# A helical minibinder on a Nitrosomonas DUF4224 protein

The binder covers a surface of the target that runs from a pair of strands, across a patch of greasy side chains, to a helix and the loop beyond it, with charged residues set among them. The target is a DUF4224 domain-containing protein from Nitrosomonas, or possibly one domain of it. Every structure and outcome here is computed, and nothing has been measured.

Target sequence: MSIFLTKEELFEMTERQIPSKQIEWLINRGYKYDVTAGGKVLVLRDYVKMRFGMPVDDKQFNKTEPDFSSL

Starting binder, 85 residues: SSEELSQELQFMLDTFQDHMNEMEDEIENKGKPDDNKMKFLKKIRDELLKNLSPEQKEKYKDKFDHFDEVEEKYKAAKARLEKAQ

Backbone model:
């Protein structure tokens, strides 16, 4: 699975279908993004999660396993 | 060494560096290690290591060394906050 938002996820986030409108939306809200030579809009999924205050880790919540830093 | 990075990898490297700088600043100036940002940095590091060639890993070794330093600062800051409870 790609770590970049899909076209569907970009539409759900921006409610825009056209890449130039998606980019305008991203700029206006200060999102970090890039665009490939082929016109693909790049936004990292976990970066968006951080901006929303959502946990980056998978489907998780407080885990009972050993401290992450020890692994 | 190969300088041809995909645009995706270039963007990931830039994002990695930016968030390492932000996290260091937040730890040093606010004393507040951000768990979510650390998880994000680890995920980006792992994806970069999966996709970079051996030559590219060597070329960008300083960024991975920087991540190791940020992780140590994070661990120290977390330990300090937990003992202060």
């Amino acid at each position: 699975m790609s770590i970049f938002l899909t076209k569907e996820e970009l539409f759900e986030m921006t409610e825009r279908q056209i890449p130039s409108k998606q980019i305008e939306w991203l700029i206006n809200r200060g999102y970090k993004y890039d665009v490939t030579a082929g016109g693909k809009v790049l936004v990292l999924r976990d970066y968006v999660k951080m901006r929303f205050g959502m946990p980056v880790d998978d489907k998780q919540f407080n885990k009972t396993e050993p401290d992450f830093s020890s692994l | 060494s190969s300088e041809e990075l995909s645009q995706e990898l270039q963007f990931m490297l830039d994002t990695f560096q930016d968030h390492m700088n932000e996290m260091e600043d937040e730890i040093e100036n606010k004393g507040k290690p951000d768990d979510n940002k650390m998880k994000f940095l680890k995920k980006i590091r792992d994806e970069l290591l999966k996709n970079l060639s051996p030559e590219q890993k060597e070329k960008y070794k300083d960024k991975f060394d920087h991540f190791d330093e940020v992780e140590e600062k994070y661990k120290a800051a977390k330990a300090r906050l937990e003992k202060a409870q």

Binder helix 1 lies across the strands and target Phe4, helix 2 follows the target helix and loop from Asp46 to Val56, and helix 3 stays off the interface. Each round makes two substitutions in the reference, meaning the best design so far.

## Helix 1 and the target strands

Round 1. If you make p.Phe11Leu and p.Thr15Phe in this binder, predicted binding goes down sharply, so the starting design remains the reference. Binder Phe11 normally sits among target Phe4, Lys32, Tyr33, Asp34, Leu42 and Leu44, and Thr15, a turn along the binder helix, shares Lys32 and Leu44. The variant cannot be placed reliably. Shrinking one side chain while enlarging its neighbour plausibly spoils the fit.

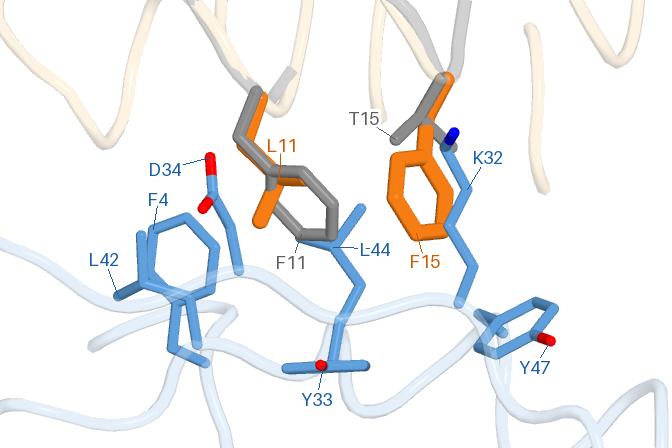
Substitutions p.Phe11Leu and p.Thr15Phe laid onto the earlier pose near target Phe4, Lys32 and Leu44, with old side chains gray, new ones orange and target residues blue. In every panel, a dashed line is a polar contact in that particular model; the text goes by what most predictions agree on, which may be fewer bonds.

Round 2. Under p.Phe11Lys and p.Lys39Arg, modelled affinity moves far downward, and neither is kept. No dependable complex emerges. Arginine is a mild replacement for binder Lys39, which rests on target Val56, so I suspect position 11, where a flexible, charged chain replaces a ring in largely nonpolar surroundings.

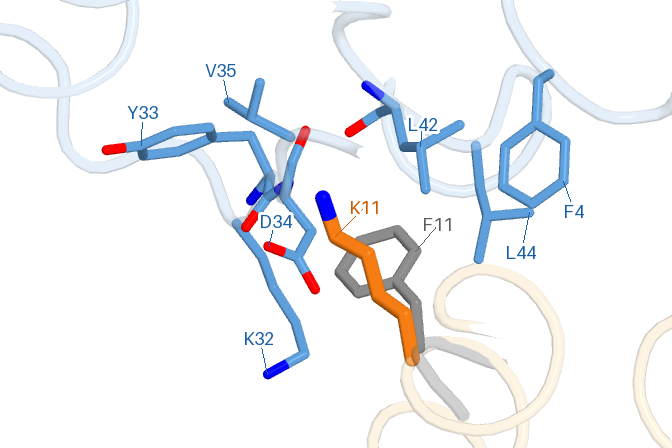
Substitution p.Phe11Lys laid onto the earlier pose among target Phe4, Tyr33, Leu42 and Leu44.

Round 3. Basically, p.Gln7Val with p.Thr15Val pushes predicted binding upward, and this becomes the reference. Binder Gln7 lies against target Thr36 and hydrogen-bonds to the backbone of Ala37; valine gives up that bond and rests on target Asp34 and Thr36. Binder Val15 keeps target Leu44 but leaves Lys32, which binder His19 now reaches. Trading threonine's hydroxyl for a methyl beside a leucine makes chemical sense, though either valine could be responsible.

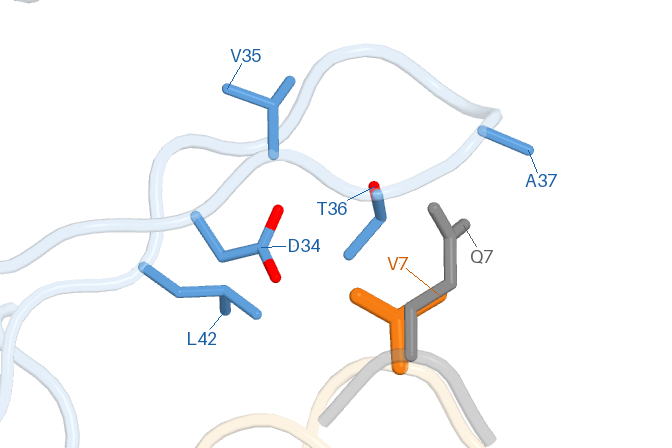
Substitution p.Gln7Val beside target Asp34, Thr36 and Ala37.

Round 4. The p.Val7Leu and p.Lys43Gly change badly hurts predicted binding and is dropped. Binder Leu7 stays on target Thr36 but trades Asp34 for Ala37. On helix 2, glycine forfeits all that Lys43 supplies: a salt bridge to target Asp46, packing against Val56 and a hydrogen bond to the Asp57 backbone. Glycine also tends to loosen helices, making it the likelier cause.

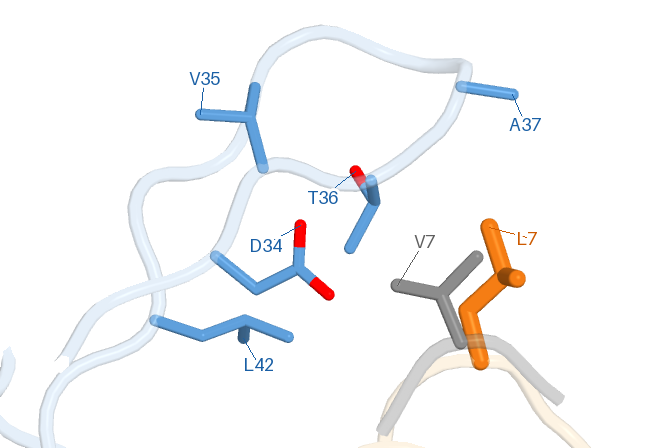
Substitution p.Val7Leu beside target Asp34, Thr36 and Ala37.

## Helix 2 and the loop around target Val56

Round 5. If you make p.Asn36Pro and p.Glu71Asp, expected binding falls steeply, and the reference stands. Binder Asn36 hydrogen-bonds to the backbone of target Met54 and Val56 and nestles against Pro55 and Val56. Proline cannot donate a hydrogen bond and merely grazes target Met50. New contacts from binder His19 to target Met50 and binder Phe40 to target Leu44 do not compensate. Binder position 71 has no persistent target contact in either form.

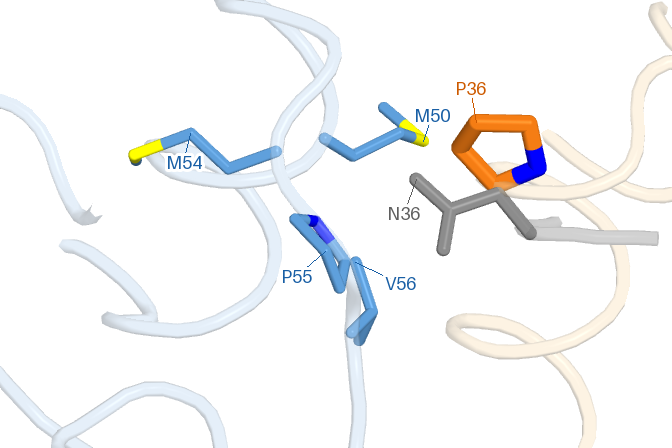
Substitution p.Asn36Pro near target Met50, Met54, Pro55 and Val56.

Round 6. Under p.Lys39Ser and p.Tyr60Asn, computed affinity moves upward, and both enter the reference. Binder Lys39 touches target Val56 and Asp58, whereas serine keeps only Val56. Meanwhile binder His19 gains target Met50, and binder Phe40 gains target Val56. A smaller residue may let the loop settle closer, but position 60 on helix 3, although off the interface, could act through the binder's fold.

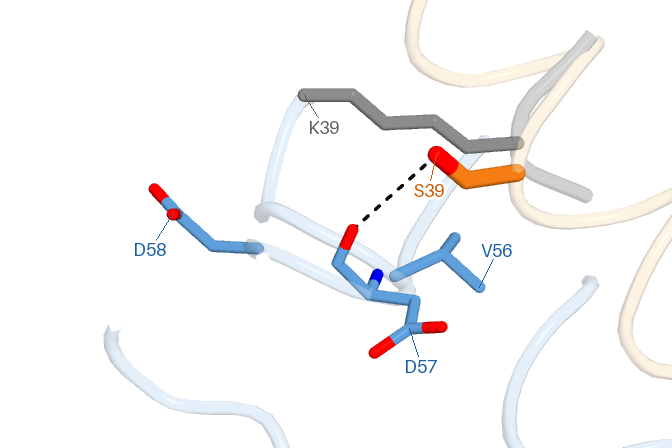
Substitution p.Lys39Ser beside target Val56, Asp57 and Asp58.

## The strand face and the loop edge

Round 7. The pair p.Phe11His and p.Glu47Val pushes predicted binding far downward and is discarded. In the reference, binder Phe11 spans the strand face and binder Glu47 leans on target Ile3; the variant has no trustworthy placement. Histidine keeps a ring, but a smaller and more polar one, which probably suits target Phe4, Leu42 and Leu44 poorly. The valine may contribute too.

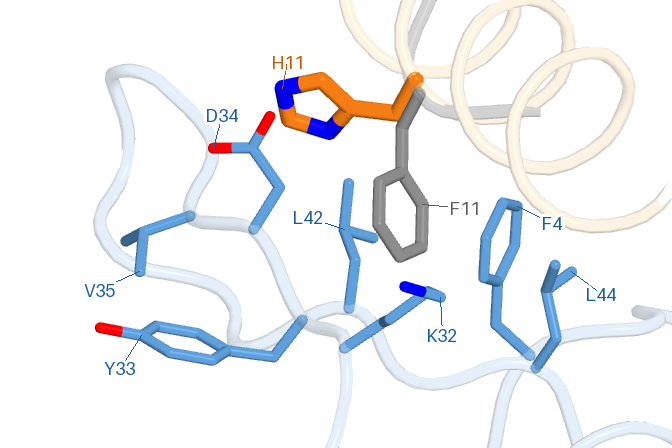
Substitution p.Phe11His laid onto the earlier pose among target Phe4, Tyr33, Leu42 and Leu44.

Round 8. Combining p.Asn36Pro with p.Ser39Ala greatly hurts modelled binding, so neither carries forward. The hydrogen bonds from binder Asn36 to the target loop vanish again. Proline only skims target Met50, Met54 and Val56, and alanine hardly reaches Val56, where serine sits snugly. A similar loss with a different partner substitution points toward the proline.

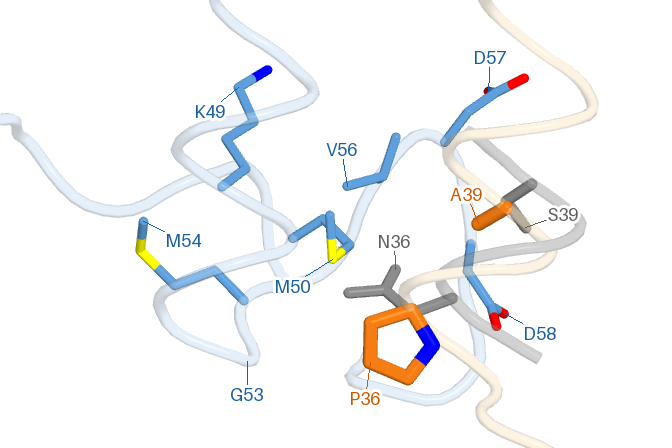
Substitutions p.Asn36Pro and p.Ser39Ala near target Met50, Met54 and Val56.

## The target helix and the patch around Leu44

Round 9. If you make p.His19Tyr and p.Lys43Arg, predicted binding goes down, and the reference is unchanged. Tyrosine meets the same target residues as histidine: Lys32, Tyr47 and Met50. Arginine preserves the salt bridge to target Asp46 but loses lysine's packing against Val56 and Asp57 and its hydrogen bond to the Val56 backbone. That suggests binder position 43 does more than supply charge, though the tyrosine may also cost something.

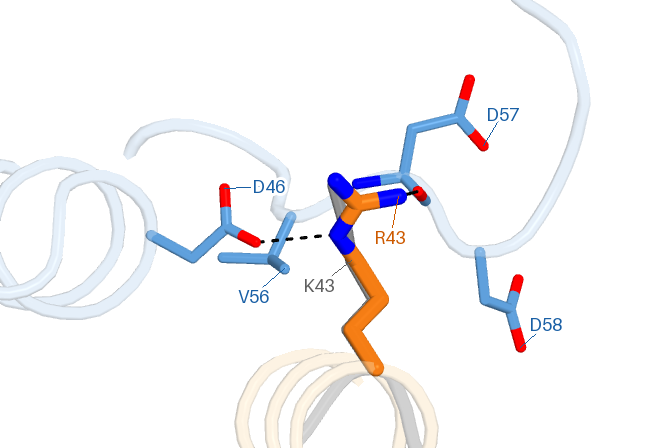
Substitution p.Lys43Arg beside target Asp46, Val56 and Asp57.

Round 10. Under p.Met12Ile and p.Ile44Phe, expected affinity drops a long way, and both are set aside. Binder Met12 ordinarily covers target Ile3 and Phe4, while binder Ile44 meets target Leu44. The variant's position is too uncertain to read contacts from. A branched isoleucine may lack methionine's reach, and phenylalanine may crowd the middle of the interface.

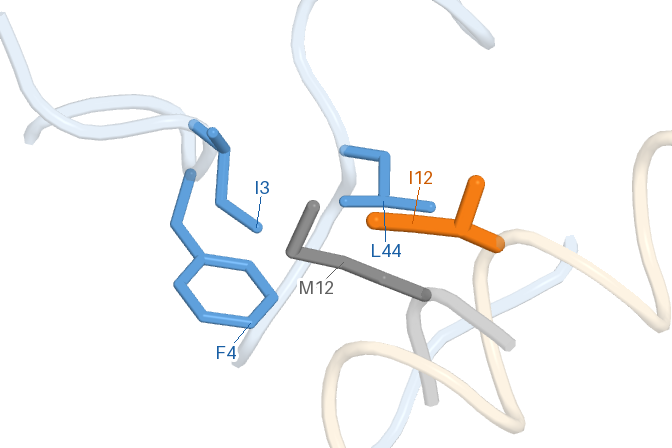
Substitution p.Met12Ile near target Ile3, Phe4 and Leu44.

Round 11. Together, p.Glu22Asn and p.Phe40Gln push computed binding sharply downward and are not retained. In the reference, binder Glu22 forms a salt bridge with target Lys32, and binder Phe40 lies among target Asp46, Tyr47, Met50 and Val56. The variant finds no convincing seat. It removes both a charge and a ring that spans target helix and loop, and I would guess the ring matters more.

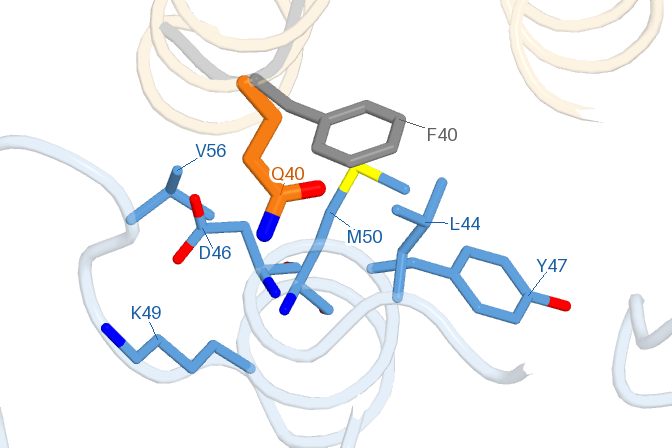
Substitution p.Phe40Gln laid onto the earlier pose among target Asp46, Tyr47, Met50 and Val56.

Round 12. The p.Phe11Leu and p.Ile44Thr change severely hurts predicted binding, leaving the reference in place. Binder Leu11 still reaches target Lys32, Tyr33, Asp34 and Leu42 but misses Phe4 and Leu44, and binder Thr44 also lets go of target Leu44. Other binder residues adjust: Met12 picks up target Leu44, and Val15 takes over target Lys32 from His19. Both substitutions seem to thin the cover over the same hydrophobic patch.

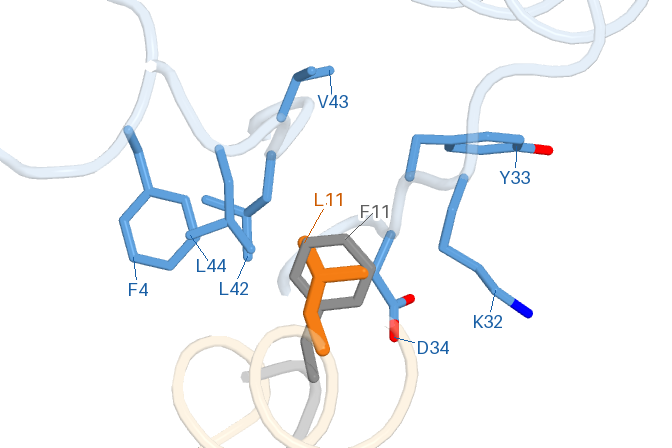
Substitution p.Phe11Leu among target Phe4, Lys32, Leu42 and Leu44.

## Around target Lys32, Tyr47 and Met50

Round 13. If you make p.His19Tyr and p.Ile44Phe, modelled binding goes down heavily, and the pair is rejected. With no reliable complex, we cannot tell whether binder position 19 still meets target Lys32, Tyr47 and Met50, or binder position 44 target Leu44. Tyrosine allows a defined complex in round 9, whereas neither variant carrying p.Ile44Phe gives one, so crowding by that ring is a reasonable inference.

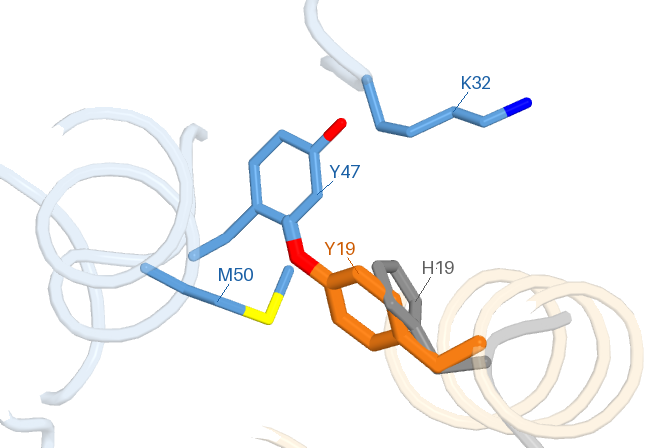
Substitution p.His19Tyr near target Lys32, Tyr47 and Met50.

Round 14. Under p.Glu22Gln and p.Ser39Tyr, predicted affinity moves far downward, and the reference holds. The binder adopts a different pose. Its residue 22 loses the salt bridge to target Lys32 and just brushes Ala37, while its residue 39 leaves target Val56 for Lys32 and Leu44. Tyrosine may be too bulky beside the loop, and the lost charge may ease the shift.

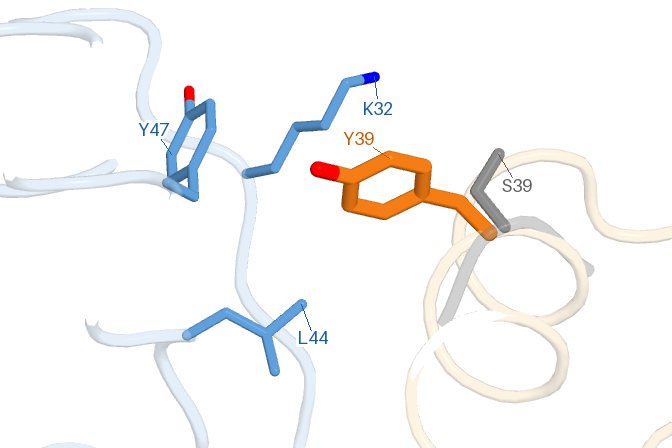
Substitution p.Ser39Tyr near target Lys32, Leu44 and Tyr47, with the old binder laid onto the new pose.

Round 15. Basically, p.His19Phe with p.Pro54Asp pushes expected binding upward, giving a new reference. Binder Phe19 touches target Lys32, Tyr47 and Met50 just as histidine does, and binder position 54 stays off the target, so the contacts alone do not explain the gain. A wholly nonpolar ring may suit this site better than histidine or tyrosine, or replacing proline may steady helix 3.

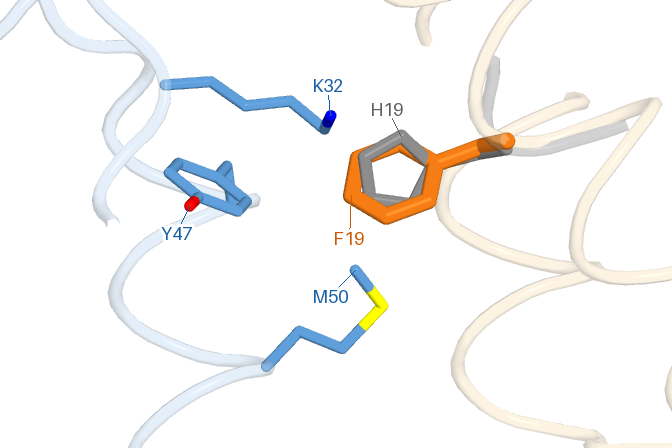
Substitution p.His19Phe near target Lys32, Tyr47 and Met50.

## The target backbone from Met54 to Val56

Round 16. The p.Asp34Pro and p.Asn36Pro change greatly hurts computed binding and is not adopted. Binder position 34, in a loop, makes no lasting target contact before or after. Binder Pro36 again lacks asparagine's hydrogen bonds and only grazes target Met50 and Val56, while binder Phe40 loses Val56. A regained salt bridge from binder Glu22 to target Lys32 apparently cannot offset releasing the loop.

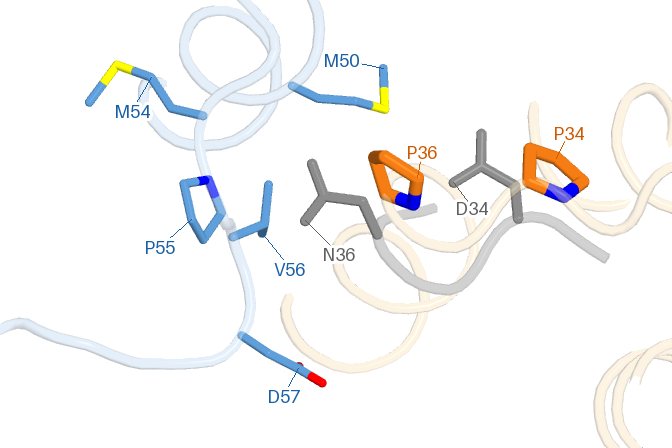
Substitutions p.Asn36Pro and p.Asp34Pro near target Met50, Met54, Pro55 and Val56.

## The whole interface

The best design comes from round 15 and is predicted to bind far better than the start, with a confidently modelled interface. It carries p.Gln7Val, p.Thr15Val, p.His19Phe, p.Lys39Ser, p.Pro54Asp and p.Tyr60Asn.

Its sequence: SSEELSVELQFMLDVFQDFMNEMEDEIENKGKPDDNKMSFLKKIRDELLKNLSDEQKEKNKDKFDHFDEVEEKYKAAKARLEKAQ

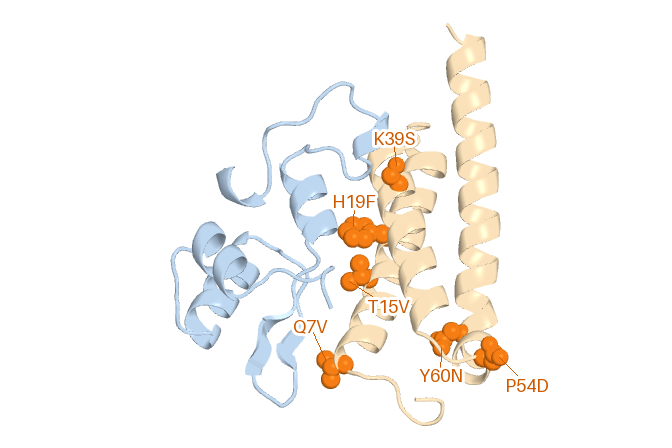
The final complex, with the target pale blue, the binder pale orange and side chains that differ from the start as orange spheres.

Since substitutions come in pairs, preferences at single positions are inferences. The predictions favor a fitted hydrophobic centre on the binder: Phe11 over the target strands, Phe19 and Phe40 against target Tyr47 and Met50, Met12 over target Ile3 and Phe4, and moderate aliphatic residues, Val15 and Ile44, on target Leu44.

At the edges they favor compact binder residues, Val7 and Ser39, and well-placed polar ones: Asn36 bonding to the target loop's backbone, and Lys43 reaching both that loop and target Asp46. Binder Asp18 pairs with target Lys32, though it is never varied. The predictions disfavor smaller or polar replacements for binder Phe11, a polar residue at 40, proline at 36, glycine or arginine at 43, tyrosine at 39, and either an aromatic ring or threonine at 44.